The starting design is a 65-residue minibinder of three helices, and it has no well-defined position on its target, a putative histone-like DNA-binding protein from Bacteroidota. All structures and changes in binding described here are computed predictions, and none has been measured.

Target sequence: MIKYKLKEQVNPTDLAAPNKYIPVKQKQEALTLRDFAKRISRESTVSSMDAMAVLEGLLQIIPDEILNGKIIKLGDFGTFRSTISSETVASPEEFTVSKIRSLNVRFRPSKEFQKQLGGIDYQLVSD

Starting binder sequence: SWKELFKALDELEDAVNSGKYSREEIRKMLEKVIELAKEYGNNEPAILLAVIAEIFFIIYLRKNQ

Each round mutates the reference, meaning the best design so far, and is judged against it. Mutated residues always belong to the binder, and the residues they touch to the target.

## Round 1: position 47

The first mutation puts phenylalanine in place of Ile47, a third-helix residue with no reliable contacts to describe. Predicted affinity increases, and the variant becomes the reference. The binder now takes a defined position, with Phe47 against the target's Leu31 and Phe36. The broad ring probably covers this hydrophobic patch better than isoleucine does.

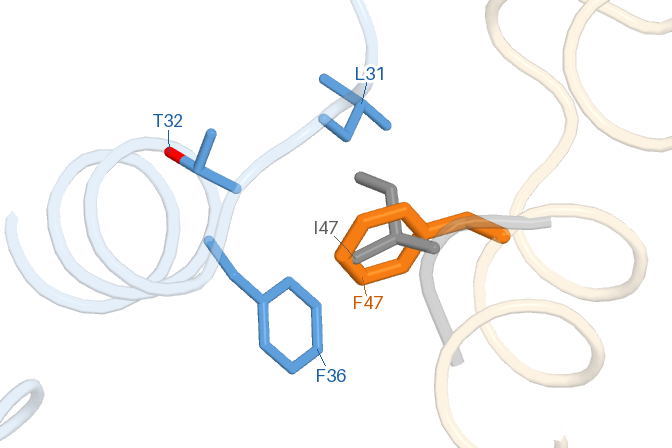
Phenylalanine (orange) in place of Ile47 (gray), with target Leu31, Thr32 and Phe36 (blue). In every panel, a dashed line is a polar contact in that particular model; the discussion ignores those that don't recur across predictions.

## Round 2: position 47

Leucine in place of Phe47 alters the contact with target Leu31 and Phe36. The mutation is predicted to be damaging, so phenylalanine stays. The binder loses its defined position, which suggests that hydrophobicity alone is insufficient here.

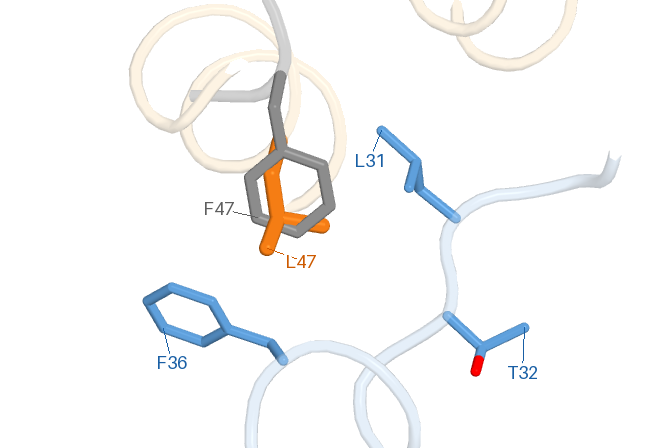
Leucine in place of Phe47, with target Leu31, Thr32 and Phe36.

## Round 3: positions 55 and 62

The third helix receives phenylalanine in place of Ile55 and aspartate in place of Arg62. Ile55 lies against target Leu59, Ile62, Pro63 and Phe80, while Arg62 hydrogen-bonds to Gln60 and touches Pro63 and Leu67. Predicted affinity decreases sharply, and both mutations are dropped. No reliable complex emerges. The ring may crowd its site, and aspartate may be repelled by target Asp64.

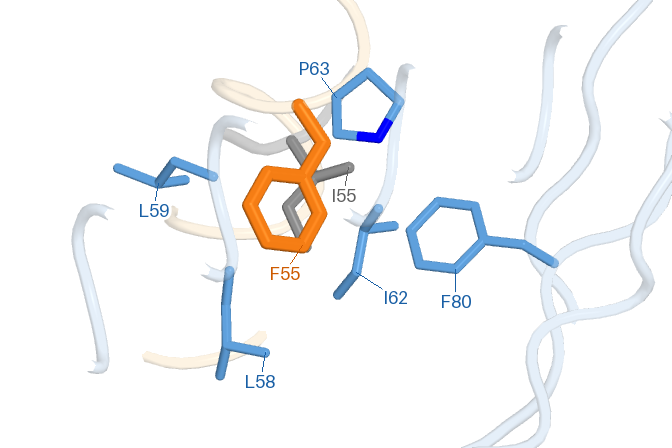
Phenylalanine in place of Ile55, with target Leu59, Ile62, Pro63 and Phe80.

## Round 4: positions 39 and 56

Arginine in place of Glu39, a second-helix residue touching target Lys25, accompanies tryptophan in place of Phe56, which meets Phe80, Val105, Arg106 and Phe107 on the target's strands. The pair is predicted to be damaging and is discarded. The binder's placement becomes uncertain, perhaps because arginine faces a like charge or tryptophan is too bulky.

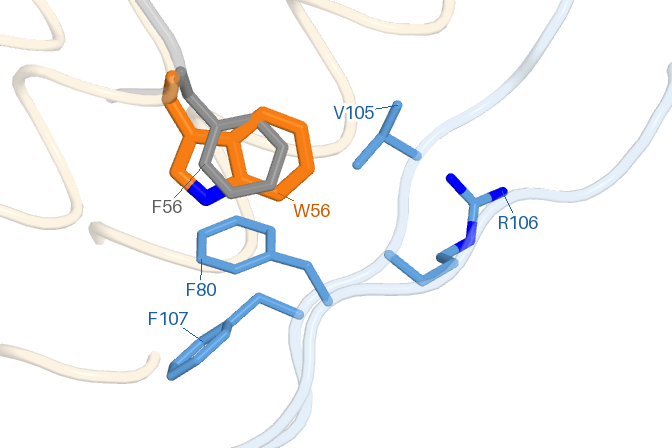
Tryptophan in place of Phe56, with target Phe80, Val105, Arg106 and Phe107.

## Round 5: positions 55 and 56

Valine in place of Ile55 and leucine in place of Phe56 change two neighbours that both touch target Phe80. Predicted affinity decreases, leaving the reference unchanged. There is no dependable structure to inspect, but the smaller side chains may underfill the hydrophobic surface.

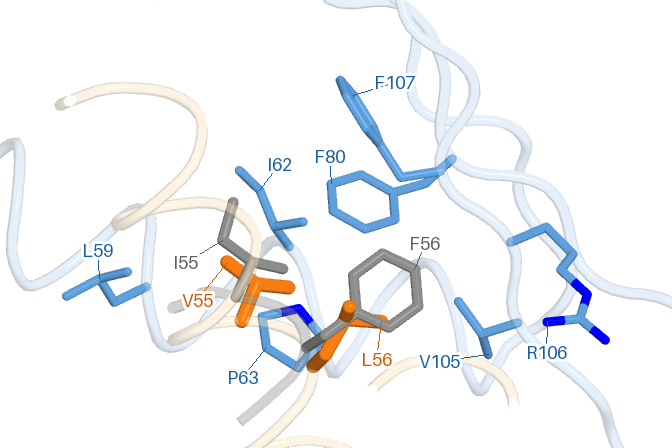
Valine and leucine in place of Ile55 and Phe56, with target Leu59, Ile62, Phe80 and Phe107.

## Round 6: positions 13 and 55

Aspartate in place of Glu13 shortens a first-helix residue that forms a salt bridge with target Arg106, and lysine in place of Ile55 changes the contact with Leu59, Ile62, Pro63 and Phe80. The combination is predicted to be severely damaging and is rejected. The binder has no settled position. Burying a charge could be responsible, as could weakening the salt bridge.

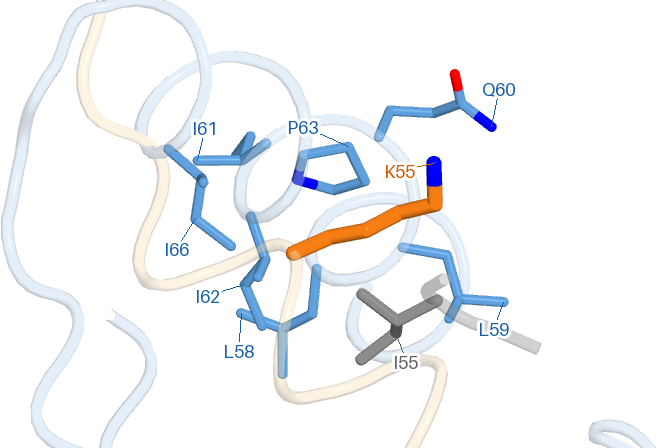
Lysine in place of Ile55, overlaid on the reference pose, with target Leu59, Ile62 and Pro63.

## Round 7: positions 56 and 62

This round puts isoleucine in place of Phe56, which rests on the target's strands, and methionine in place of Arg62, the partner of target Gln60. A large decrease in predicted affinity rules the pair out. No clear binding arrangement remains, plausibly because isoleucine covers less surface or methionine cannot replace arginine's hydrogen bonds.

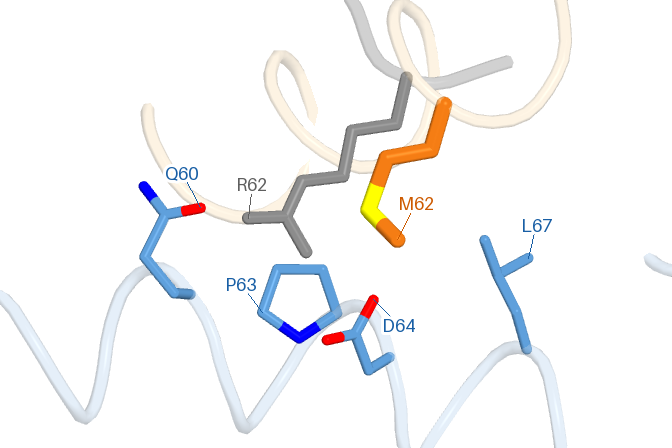
Methionine in place of Arg62, with target Gln60, Pro63, Asp64 and Leu67.

## Round 8: positions 38 and 62

Serine in place of Lys38, a second-helix contact of target Ala30, comes with lysine in place of Arg62, beside Gln60, Pro63 and Leu67. Together they are predicted to be advantageous, and both enter the reference. Ser38 still touches Ala30. Lys62 exchanges the Gln60 hydrogen bonds for a salt bridge with Asp64, and binder Ile59 gains target Ile66. The charge pair may help, although its effect is not isolated.

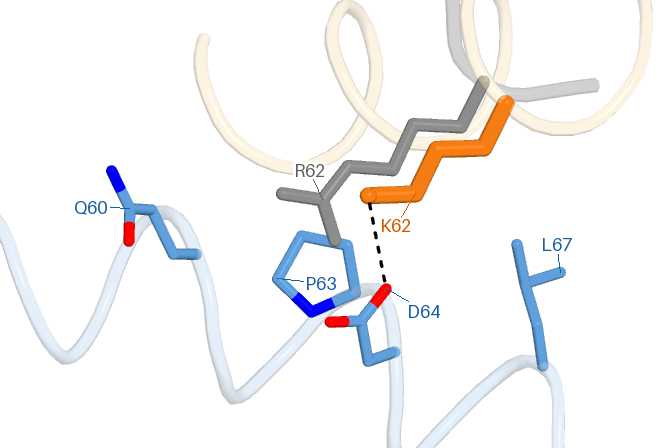
Lysine in place of Arg62, with target Gln60, Pro63, Asp64 and Leu67.

## Round 9: positions 17 and 45

The mutations are serine in place of Asn17, which meets target Asn104 and Val105 from the first helix, and phenylalanine in place of Pro45, which meets Phe113, Gln116 and Leu117 from the third. Predicted affinity decreases, and neither is kept. Ser17 preserves a hydrogen bond to the Val105 backbone but no longer packs against that residue, a possible cause. Phe45 retains proline's partners.

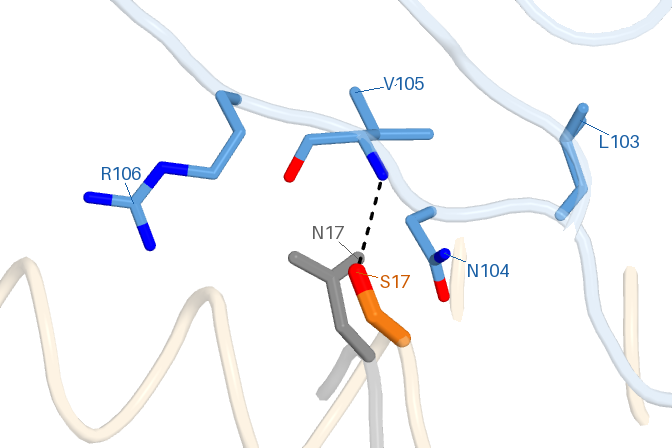
Serine in place of Asn17, with target Leu103 to Arg106.

## Round 10: positions 6 and 48

Methionine in place of Phe6 changes a first-helix contact with target Pro109 and Leu117, and valine in place of Leu48 a third-helix contact with Phe77 and Phe113. The pair is predicted to be tolerated, with about the same affinity, and the reference stands. Val48 keeps both partners, while Met6 loses Leu117 and binder Ile52 loses Phe77. These hydrophobic sites seem to allow some variation in shape.

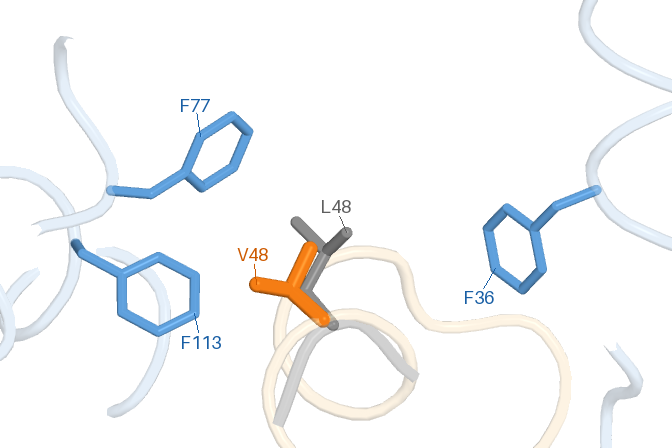
Valine in place of Leu48, with target Phe36, Phe77 and Phe113.

## Round 11: positions 52 and 55

Leucine in place of Ile52, which sits among target Phe77, Phe80 and Phe107, is combined with glutamine in place of Ile55, another partner of Phe80. Predicted affinity decreases steeply, and the variant is set aside. It cannot be placed reliably. A polar amide probably suits the hydrophobic site poorly, though leucine's different branching may also matter.

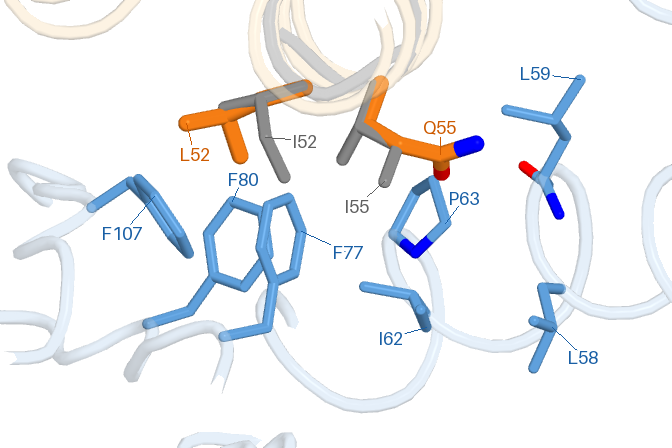
Leucine and glutamine in place of Ile52 and Ile55, overlaid on the reference pose, with target Ile62, Phe77, Phe80 and Phe107.

## Round 12: positions 2 and 48

Next come tyrosine in place of Trp2, which touches target Leu117 and hydrogen-bonds to its backbone, and asparagine in place of Leu48, against Phe77 and Phe113. They are predicted to be damaging and are not retained. Tyr2 touches Leu117 and Gly118 without the hydrogen bond, and Asn48 presents a polar group to the same two rings. Either could outweigh the contacts gained elsewhere, as could the separation of binder Phe47 from target Leu33.

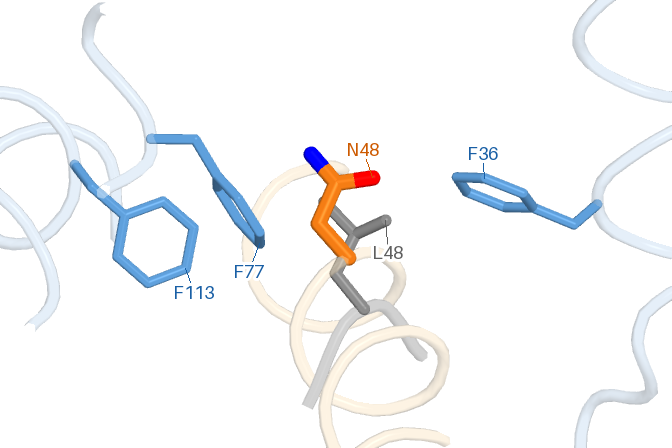
Asparagine in place of Leu48, with target Phe36, Phe77 and Phe113.

## Round 13: positions 48 and 51

Valine in place of Leu48, beside target Phe77 and Phe113, returns with phenylalanine in place of Val51, which only grazes Leu33 and Leu59. Predicted affinity increases, and both are carried forward. Phe51 reaches Leu33, Leu55, Leu58 and Leu59, and Val48 keeps its partners, although binder Ile52 loses Phe77 and binder Ile55 loses Leu59. Filling the leucine-lined hollow is a likely explanation, but Phe51 is not tested alone.

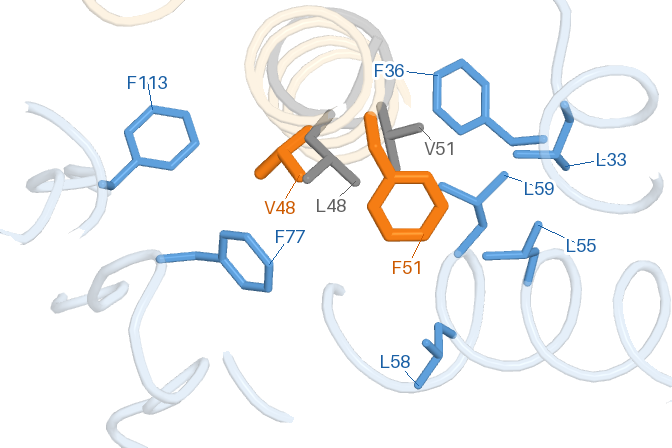
Valine and phenylalanine in place of Leu48 and Val51, with target Leu33, Leu55, Leu58, Leu59, Phe77 and Phe113.

## Round 14: positions 40 and 50

Glutamate in place of Tyr40 alters a second-helix residue that touches target Ile2 and Ile120 and shares a backbone hydrogen bond with Met1. Isoleucine in place of Ala50 alters one with no consistent partner. The variant is predicted to be advantageous and becomes the reference. Glu40 merely brushes Met1 and binder Trp2 loses its hydrogen bond, but Ile50 reaches Leu31, while binder Glu44 and Phe47 gain Phe77 and Asp35, respectively. The added packing may outweigh the losses.

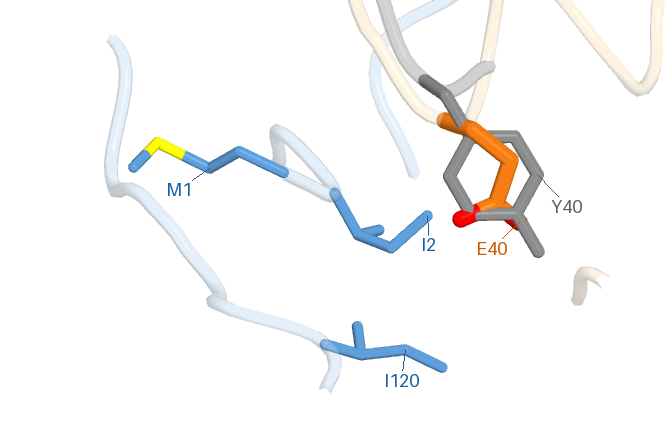
Glutamate in place of Tyr40, with target Met1, Ile2 and Ile120.

## Round 15: positions 42 and 58

Proline in place of Asn42 changes a loop residue that touches target Leu31 and hydrogen-bonds through its backbone to Arg39. It comes with threonine in place of Ile58, which contacts Leu59 and Pro63. With an increase in predicted affinity, both join the reference. Pro42 keeps Leu31 and Thr58 keeps Pro63. Elsewhere on the binder, Glu54 gains Leu59, Lys62 hydrogen-bonds to Gln60, and Ile59 loses Ile66. Proline may stiffen the loop, but the contacts offer no clear explanation.

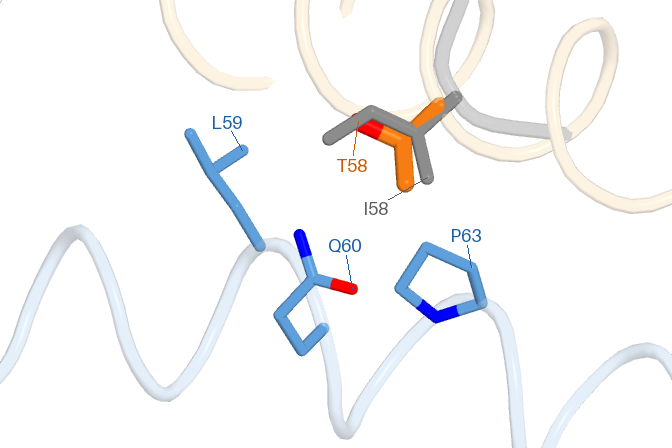
Threonine in place of Ile58, with target Leu59, Gln60 and Pro63.

## Round 16: positions 13 and 45

Leucine in place of Glu13, the salt-bridge partner of target Arg106, is paired with alanine in place of Pro45, against Phe113, Gln116 and Leu117. The predicted effect is damaging, so the reference holds. Leu13 touches Val105 and Arg106, but the salt bridge disappears, as does one from binder Asp14. Ala45 reaches only Phe113. Lost charge pairing and reduced packing could each contribute.

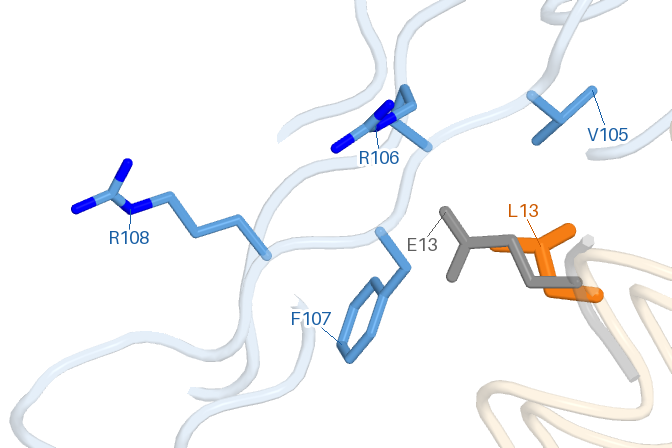
Leucine in place of Glu13, with target Val105 to Arg108.

## Round 17: positions 44 and 47

This variant has proline in place of Glu44, which touches target Phe77, and leucine in place of Phe47, which spans Leu31, Asp35, Phe36 and Arg39. Predicted affinity decreases greatly, and neither mutation is adopted. Pro44 contacts Arg39 instead, and Leu47 keeps only Leu31 and Phe36. Losing the ring probably matters, as in round 2, and proline may add a penalty.

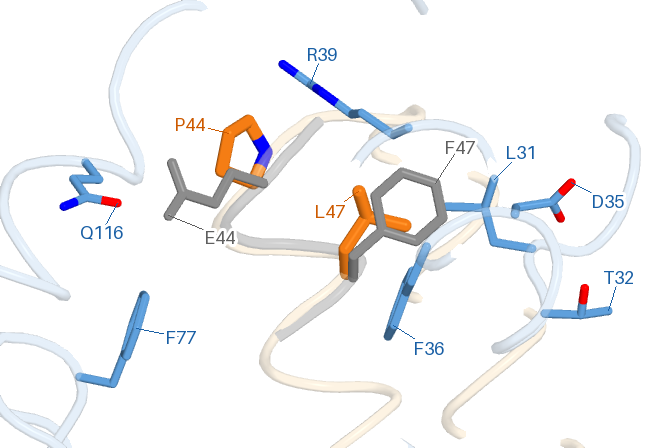
Proline and leucine in place of Glu44 and Phe47, with target Leu31, Asp35, Phe36, Arg39 and Phe77.

## Round 18: position 13

Aspartate in place of Glu13, the partner of target Arg106, now appears alone. It is predicted to be strongly damaging, and glutamate remains. Asp13 only skims Val105, Arg106 and Phe107 and forms no salt bridge. With the charge unchanged, the likely cause is a side chain one methylene too short.

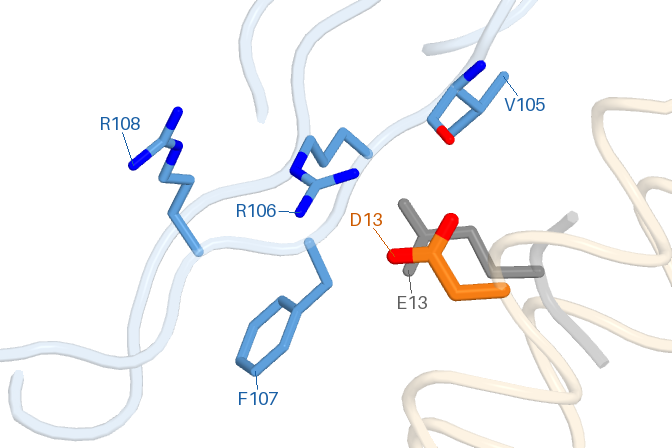
Aspartate in place of Glu13, with target Val105 to Arg108.

## The resulting interface

The best design is the reference from round 15. It carries Ser38, Glu40, Pro42, Phe47, Val48, Ile50, Phe51, Thr58 and Lys62, has a confidently modelled interface, and is predicted to bind far better than the starting design.

Final binder sequence: SWKELFKALDELEDAVNSGKYSREEIRKMLEKVIELASEEGPNEPAFVLIFIAEIFFTIYLKKNQ

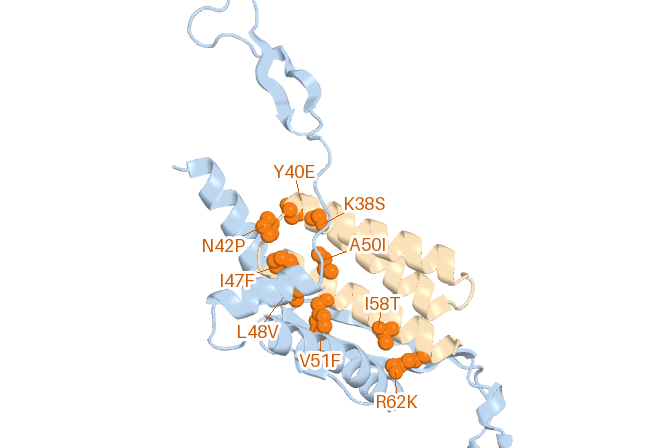
The final complex, with the target pale blue, the binder pale orange and side chains that differ from the start as orange spheres.

The predictions favor a hydrophobic third helix with closely fitted side chains. The clearest case is phenylalanine at binder position 47, over target Leu31 and Phe36. Paired mutations, which give less direct evidence, support phenylalanine at 51 and 56, isoleucine at 50, 52 and 55, valine or leucine at 48, and proline at 45.

Around this core, they favor complementary charges with enough reach: glutamate at binder position 13 for target Arg106 and, less certainly, lysine at 62 for target Asp64. They argue against shortening the acid at 13, removing the ring at 47 or the positive charge at 62, resizing 55 and 56, and placing polar groups at 48 or 55.